# Shaping a minibinder against a Nocardia YfbM family protein

The starting design is a helical minibinder of 92 residues that lays its first helix across a YfbM family protein from Nocardia.

Target sequence: MGMVMGFTAITAEEMAVAVVDRETAWELARERHGFGQVYLDKAWDGLRYLMRAGGVGVDLLEDGTLLDDGDWLSVWSVDEVAEAAVALETVPFADLRGWYDPARMNAADVYPEIWESDWALDYLLNYYRDLRSFFLGTAAKQRAALMTLG

Starting design: GRREGRRLRRIFLRFFKKNRKLFKRLGDDDDAARRYIRRYIRSDDAVDFLMALYRYVKDGGDRRDLRRILRMLRRNRDLERKADRFTRAVRR

The predicted pose of the binder on its target:
Amino acid sequence: MGMVMGFTAITAEEMAVAVVDRETAWELARERHGFGQVYLDKAWDGLRYLMRAGGVGVDLLEDGTLLDDGDWLSVWSVDEVAEAAVALETVPFADLRGWYDPARMNAADVYPEIWESDWALDYLLNYYRDLRSFFLGTAAKQRAALMTLG
Amino acid sequence: GRREGRRLRRIFLRFFKKNRKLFKRLGDDDDAARRYIRRYIRSDDAVDFLMALYRYVKDGGDRRDLRRILRMLRRNRDLERKADRFTRAVRR
């Protein structure tokens, strides 16, 4: 239970519809059944922290374009996906893990404040790997993406 | 616009992150939660905003609650300042 983040790869045609029809955008995210999707669970804020500290020029929450003032739903253009893919490809998790610091992360209110747990670093590693795979695969197919948080 | 939507989400996220543990501990009694919040702030709209956030936390992140919170923040630019008194007081 909590705030979970996901990304869904979409075609240019699907993006054109999603930007004018919020309900269609949500249906795209729900009805993919895992195809062309990455599920980050609650890892997104920890990843944001490490990526910012390690100089990865991607902000999972702030990048893209919000589609709806009433929901947390964003679209990332083909170009934005491609740029993110390059940034993520350049930086392996090994370069980020040195910034992992439970005391600092908890003091910075990094959601969900689990960082003192023995498993939390591996949790971040696994989701970073999935995130990189998603963006690289989506960029290779010249697709846009939807981000959902909630 | 786009910049406004981002600002509202940043405000929401800050209050969510700083208050969610406390709100989970307040339990299921809305009247008791409201009385607790009232100990720190008098503004009706700020209390209503914090109650909406409390319900969002209690209900496990319901989209309807999020939409209500963002709408409140959009309609009242002073809400952040008014409600921040609560957050600062409980985190001391």

On helix 1, the binder's Phe12, Leu13 and Phe16 rest against a hydrophobic patch formed by the target's Met3, Trp44, Trp72 and Tyr111. The binder's Arg6, Arg9 and Arg10 meet an acidic target loop running from Glu62 to Asp71, while its Lys17, Lys18 and Arg20 pair with the target's Asp45, Asp109 and Glu113, respectively. Helix 4 lies near the target's Trp26, Gly70 and Asp71.

All structures and outcomes here are computed rather than measured, with each change judged by how a structure prediction model scores the interface. Each variant carries one or more swaps in the binder and is compared with the working design, the best so far.

## Helix 1 and the surface beneath it

What happens with Lys17Asn + Arg91Val, in helices 1 and 5? Predicted affinity is far lower. Lys17 forms a salt bridge with the target's Asp45 and lies against Asp109, which also pairs with the binder's Arg91. The swaps remove both positive charges from this acidic area, and the model can no longer place the binder reliably. This variant cannot tell us how much each swap contributes.

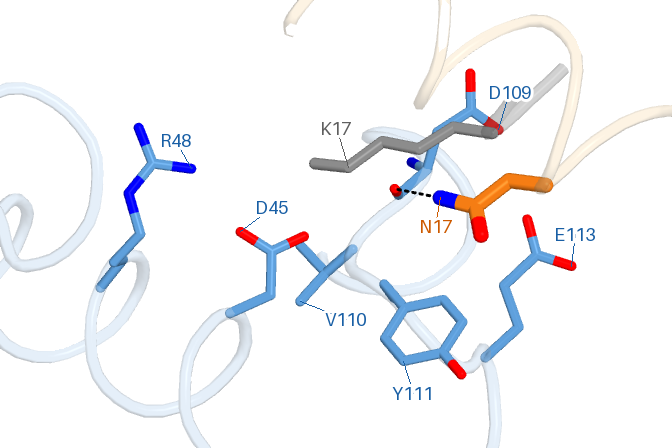
Lys17Asn near the target's Asp45, Arg48 and Asp109, with the old side chain in gray, the new one in orange and target residues in blue. These views use one predicted model apiece and draw its polar contacts as dashes; some don't hold up in repeat predictions, and the text doesn't count them.

How does Lys17Met fare on its own? It is expected to be a much weaker binder, again without a dependable pose. Methionine has roughly lysine's reach but no charge, so it cannot form the salt bridge to the target's Asp45. That pairing probably matters more than any repulsion between Lys17 and the target's nearby Arg48.

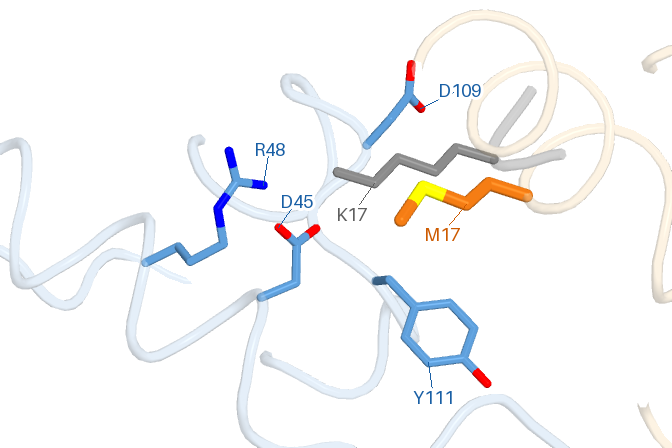
Lys17Met with the target's Asp45, Arg48, Asp109 and Tyr111.

And Lys18Asn, one residue along? This variant is inferior by the score. Lys18 makes a salt bridge with the target's Asp109, which the shorter, neutral asparagine only grazes. The binder's Leu13 also loses its packing against the target's Trp44. The missing charge pair is the most direct explanation, though the cost is smaller than at position 17.

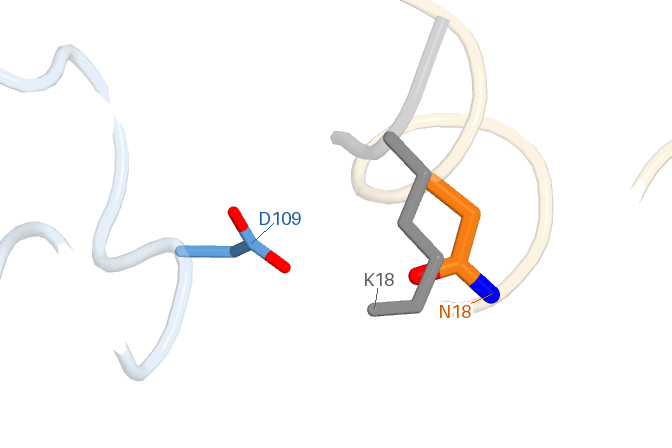
Lys18Asn beside the target's Asp109.

What does Leu13Gly do in the middle of helix 1? It leaves predicted affinity far lower, and no convincing complex emerges. Leu13 fits against the target's Trp44 and Trp72, and glycine has no side chain to cover those rings. Glycine also tends to destabilize helices, so both packing and helix shape may suffer.

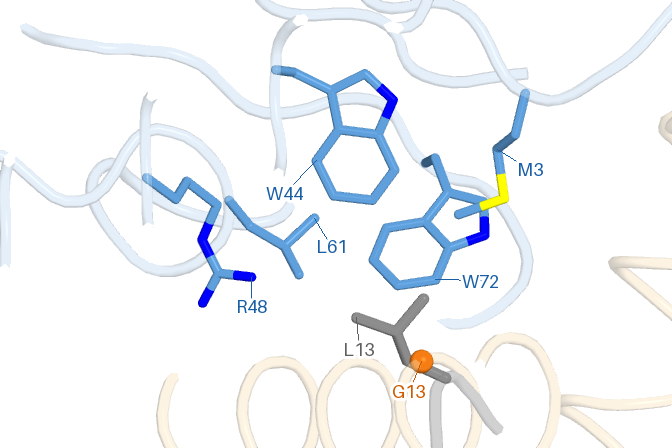
Leu13Gly among the target's Met3, Trp44, Leu61 and Trp72.

Where does Phe12Tyr + Lys18Asn leave the design? The pair is far inferior by the score, and the binder's placement becomes uncertain. Phe12 sits against the target's Met3 and Trp72, and tyrosine brings a polar hydroxyl to that greasy spot. Lys18Asn alone costs less, which suggests that the hydroxyl adds a penalty, at least once the bridge to the target's Asp109 is gone.

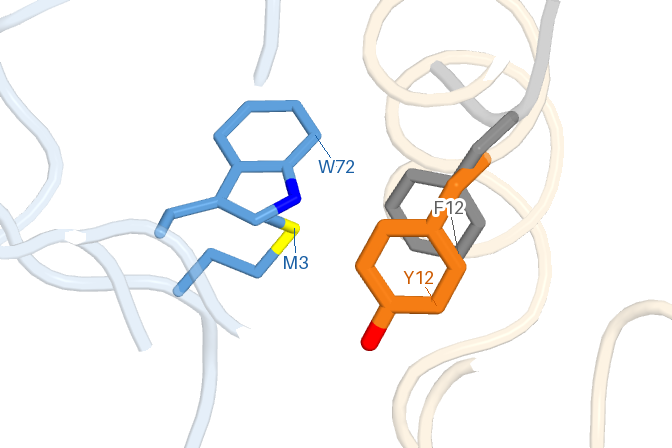
Phe12Tyr against the target's Met3 and Trp72.

What comes of Arg9Met + Tyr56Leu, in helices 1 and 3? A much weaker binder is expected, with no trustworthy pose. Arg9 lies along the target's Leu66, Asp69 and Trp72 and hydrogen bonds to the backbone of Asp68, Asp69 and Asp71. A methionine side chain can pack but cannot donate such bonds, which may explain the drop. Tyr56 only brushes the target's Met3, but its swap could also affect the binder's own fold.

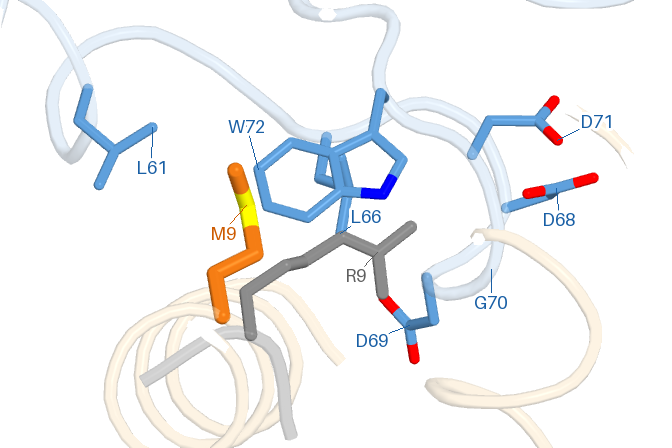
Arg9Met beside the target's Leu66, Asp68, Asp69, Asp71 and Trp72.

## Helix 4 and the region around the target's Tyr111

What is the effect of Arg67Thr in helix 4? Predicted affinity is about the same, so the starting design remains the working design. Arg67 packs against the target's Gly70 and pairs with Asp71. Threonine gives up the salt bridge but keeps the packing and hydrogen bonds to the Gly70 backbone, while the binder's Arg63 settles against Asp71. These gains may offset the loss. The binder's Leu13 also slips off the target's Trp44, here at no evident cost.

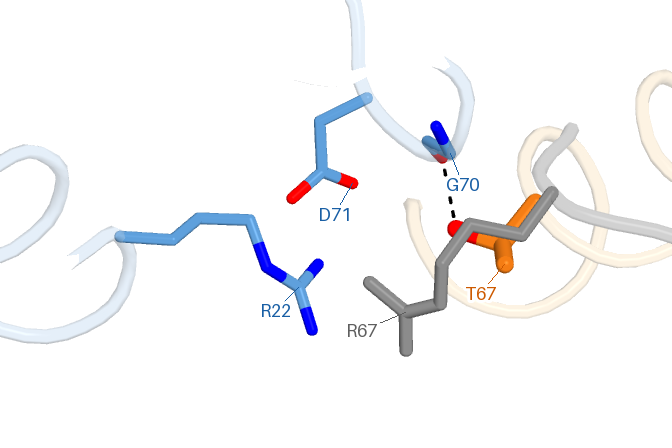
Arg67Thr near the target's Arg22, Gly70 and Asp71.

Back on helix 1, how does Phe16Asp turn out? It is far inferior by the score, and the model finds no settled way to dock it. Phe16 packs against the target's Met3 and Tyr111. Aspartate removes the ring and offers those side chains a small, charged group that prefers water, probably a poor match for this hydrophobic patch.

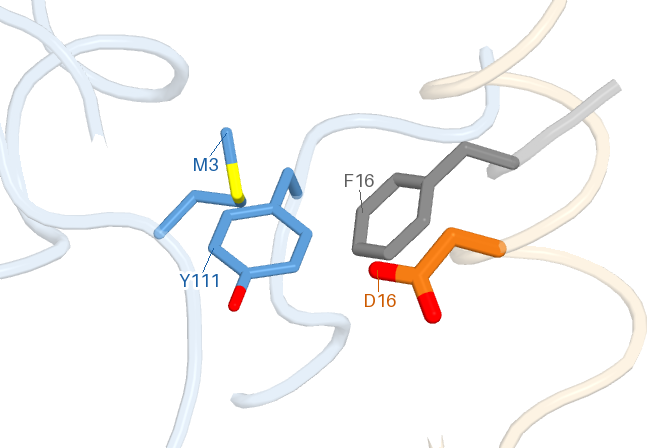
Phe16Asp with the target's Met3 and Tyr111.

What about Arg67His? By the score it is level with the working design, which stays as it is. Histidine packs against the target's Gly70 and Asp71 and hydrogen bonds to both, reaching Gly70 through its backbone. As with threonine, other polar contacts seem able to stand in for the salt bridge.

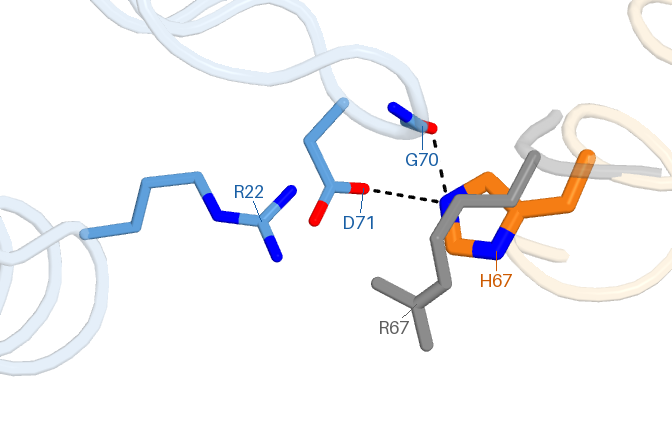
Arg67His near the target's Arg22, Gly70 and Asp71.

What follows from Arg20Met + Arg74Tyr, in helices 1 and 4? The variant is expected to bind about as well as the working design and is not kept. Arg20 packs against the target's Tyr111 and Pro112, hydrogen bonds to the Pro112 backbone and pairs with Glu113. Methionine retains only the Tyr111 contact. Tyr74 makes no lasting contact where Arg74 skimmed the target's Asp69, and the binder's Arg9 stops packing against that aspartate. The polar contacts of position 20 appear dispensable, although the two swaps could mask each other.

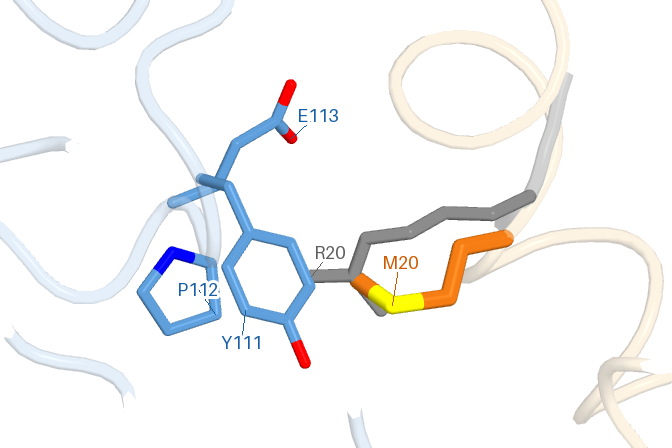
Arg20Met with the target's Tyr111, Pro112 and Glu113.

## The acidic loop and the neighboring patch

How does the design respond to Arg10Pro + Arg91Tyr? Its predicted affinity is lower. Pro10 hardly reaches the target's Glu62, Arg10's salt bridge partner, and Tyr91 has no stable contact to replace the bridge to Asp109. The binder's Phe12 also comes away from the target's Met3. Lost charge pairs and a proline distorting helix 1 are both plausible causes, and this variant cannot separate them.

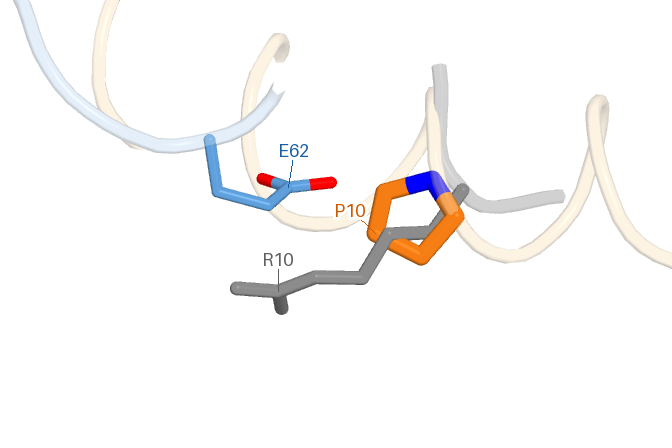
Arg10Pro beside the target's Glu62.

What does Leu8Arg bring to helix 1? It is expected to be a stronger binder and becomes the working design. Leu8 has no consistent contact with the target, whereas the longer, positive arginine reaches Asp69 and forms a salt bridge. The gain probably comes from giving the acidic loop another partner without sacrificing a contact at this position.

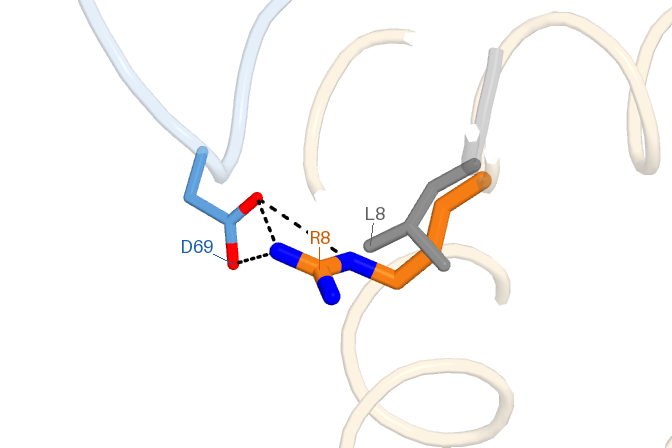
Leu8Arg beside the target's Asp69.

With Arg8 in place, what happens with Phe16Pro + Gly61Tyr? Predicted affinity is far lower, and the pose becomes unreliable. Proline removes the ring that lies against the target's Met3 and Tyr111, and it may kink helix 1. The binder's Gly61, in a loop just touching the target's Gly150, becomes much bulkier. Either swap could be responsible, though the result agrees with Phe16Asp in suggesting that the ring matters.

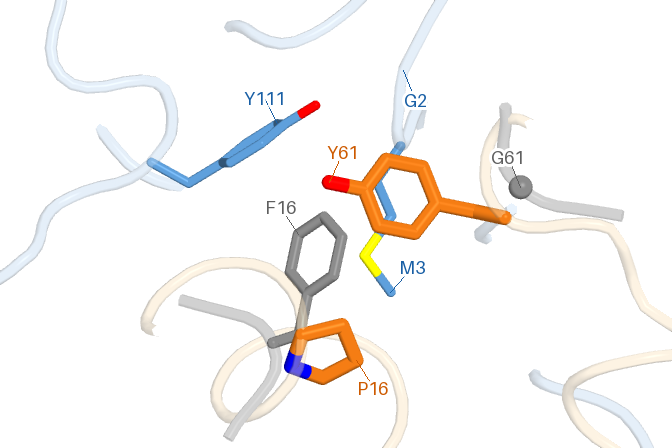
Phe16Pro + Gly61Tyr laid onto the earlier design's pose, with the target's Gly2, Met3 and Tyr111.

How does Arg9Lys compare? It is inferior to the working design by the score. Lysine keeps the hydrogen bonds to the backbone of the target's Asp68, Asp69 and Asp71 and still packs against Leu66 and Trp72. It shifts its remaining packing from Asp69 to Asp71 and loses the Asp69 salt bridge that Arg9 makes in the working design. So much is preserved that the contacts do not clearly explain the drop, but positive charge alone is evidently not enough.

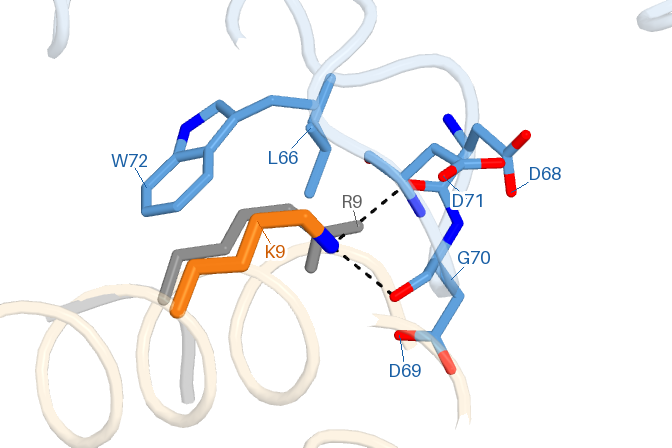
Arg9Lys with the target's Leu66, Asp68, Asp69, Asp71 and Trp72.

What is the outcome of Arg6His + Arg67His? The variant is expected to be a weaker binder. In the working design, Arg6 hydrogen bonds to the backbone of the target's Glu62 and Gly64 and forms a salt bridge with Glu62. The shorter histidine merely rests against Leu66. His67 keeps its contact with the target's Gly70 but lacks Arg67's bridges to Glu23 and Asp71. Arg67His made little difference earlier, so suspicion falls on position 6, although that comparison predates Arg8.

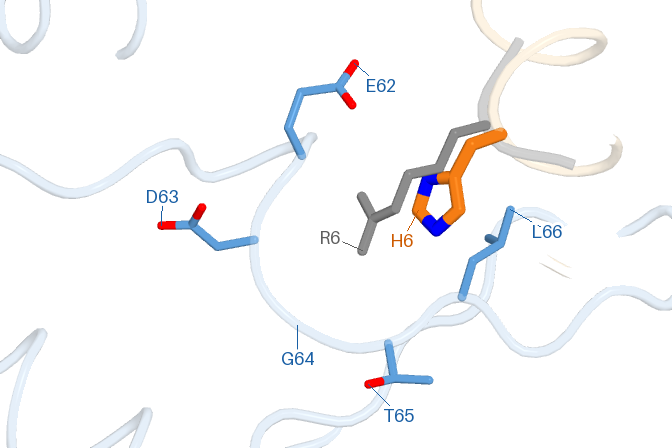
Arg6His along the target's loop from Glu62 to Leu66.

And Arg6Lys at the same position? Predicted affinity is essentially unchanged, and the working design keeps its arginine. Lysine loses the salt bridge to the target's Glu62 but preserves the backbone hydrogen bonds to Glu62 and Gly64 and adds packing against Leu66. Set beside histidine, this suggests that reaching the loop's backbone matters more than the salt bridge.

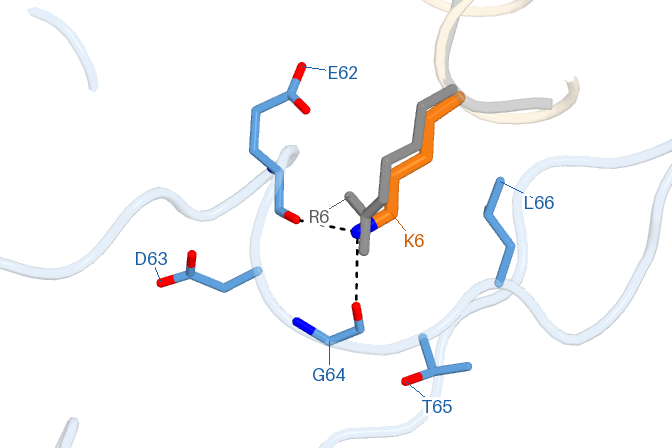
Arg6Lys along the target's loop from Glu62 to Leu66.

What do Arg9Gln + Arg20His do together? The pair is superior by the score and becomes the working design. Gln9 still packs against the target's Leu66 and Trp72 and hydrogen bonds to the Asp71 backbone, but gives up the bonds to Asp68 and Asp69. His20 trades the Glu113 salt bridge for packing against Pro112 as well as Tyr111.

Elsewhere, the binder's Arg6 gains hydrogen bonds to the backbone of the target's Leu61 and Asp63, and its Lys21 gains one to the Glu113 backbone. Salt bridges from the binder's Arg6 to Glu62 and Arg74 to Asp69 disappear. Helix 1 may be seating itself more snugly, but neither swap can be credited alone.

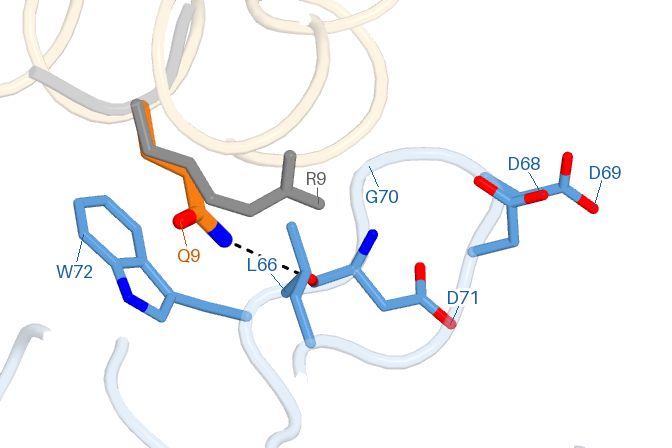
Arg9Gln with the target's Leu66, Asp68, Asp69, Asp71 and Trp72.

## What the target wants from a binder

The best design overall carries Leu8Arg + Arg9Gln + Arg20His. It is expected to be a much stronger binder than the starting design, and its interface is modelled with confidence.

Final design: GRREGRRRQRIFLRFFKKNHKLFKRLGDDDDAARRYIRRYIRSDDAVDFLMALYRYVKDGGDRRDLRRILRMLRRNRDLERKADRFTRAVRR

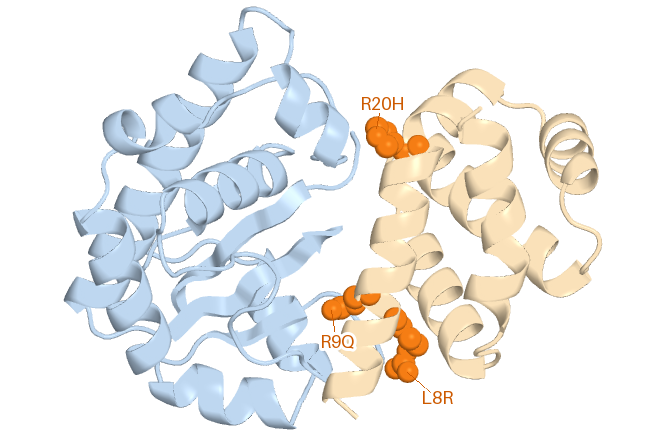
The whole final complex, with the target in pale blue, the binder in pale orange and the side chains that differ from the start as orange spheres.

The predictions favor an intact helix 1 with a hydrophobic center: Phe12, Leu13 and Phe16 over the target's Met3, Trp44, Trp72 and Tyr111. Beside it, they favor lysine at 17 for the target's Asp45 and, less sharply, at 18 for Asp109.

At the acidic loop, they favor a long hydrogen bond donor at binder position 6, either arginine or lysine. Position 9 does well with a side chain that packs against the target's Leu66 and Trp72 and bonds to the Asp71 backbone. Arginine serves, as does glutamine alongside His20, yet lysine fares worse despite making those contacts. Arginine is favored over leucine at 8, although its bridge to Asp69 is not among the final design's steady contacts. Arg10 retains its pairing with Glu62, but was never changed alone.

Binder positions 20 and 67 appear more forgiving, provided they still pack against the target's Tyr111 and Gly70, respectively. The predictions argue against neutralizing Lys17 or Lys18, stripping or charging the hydrophobic center, and, more tentatively, adding a hydroxyl at 12 or a proline within helix 1.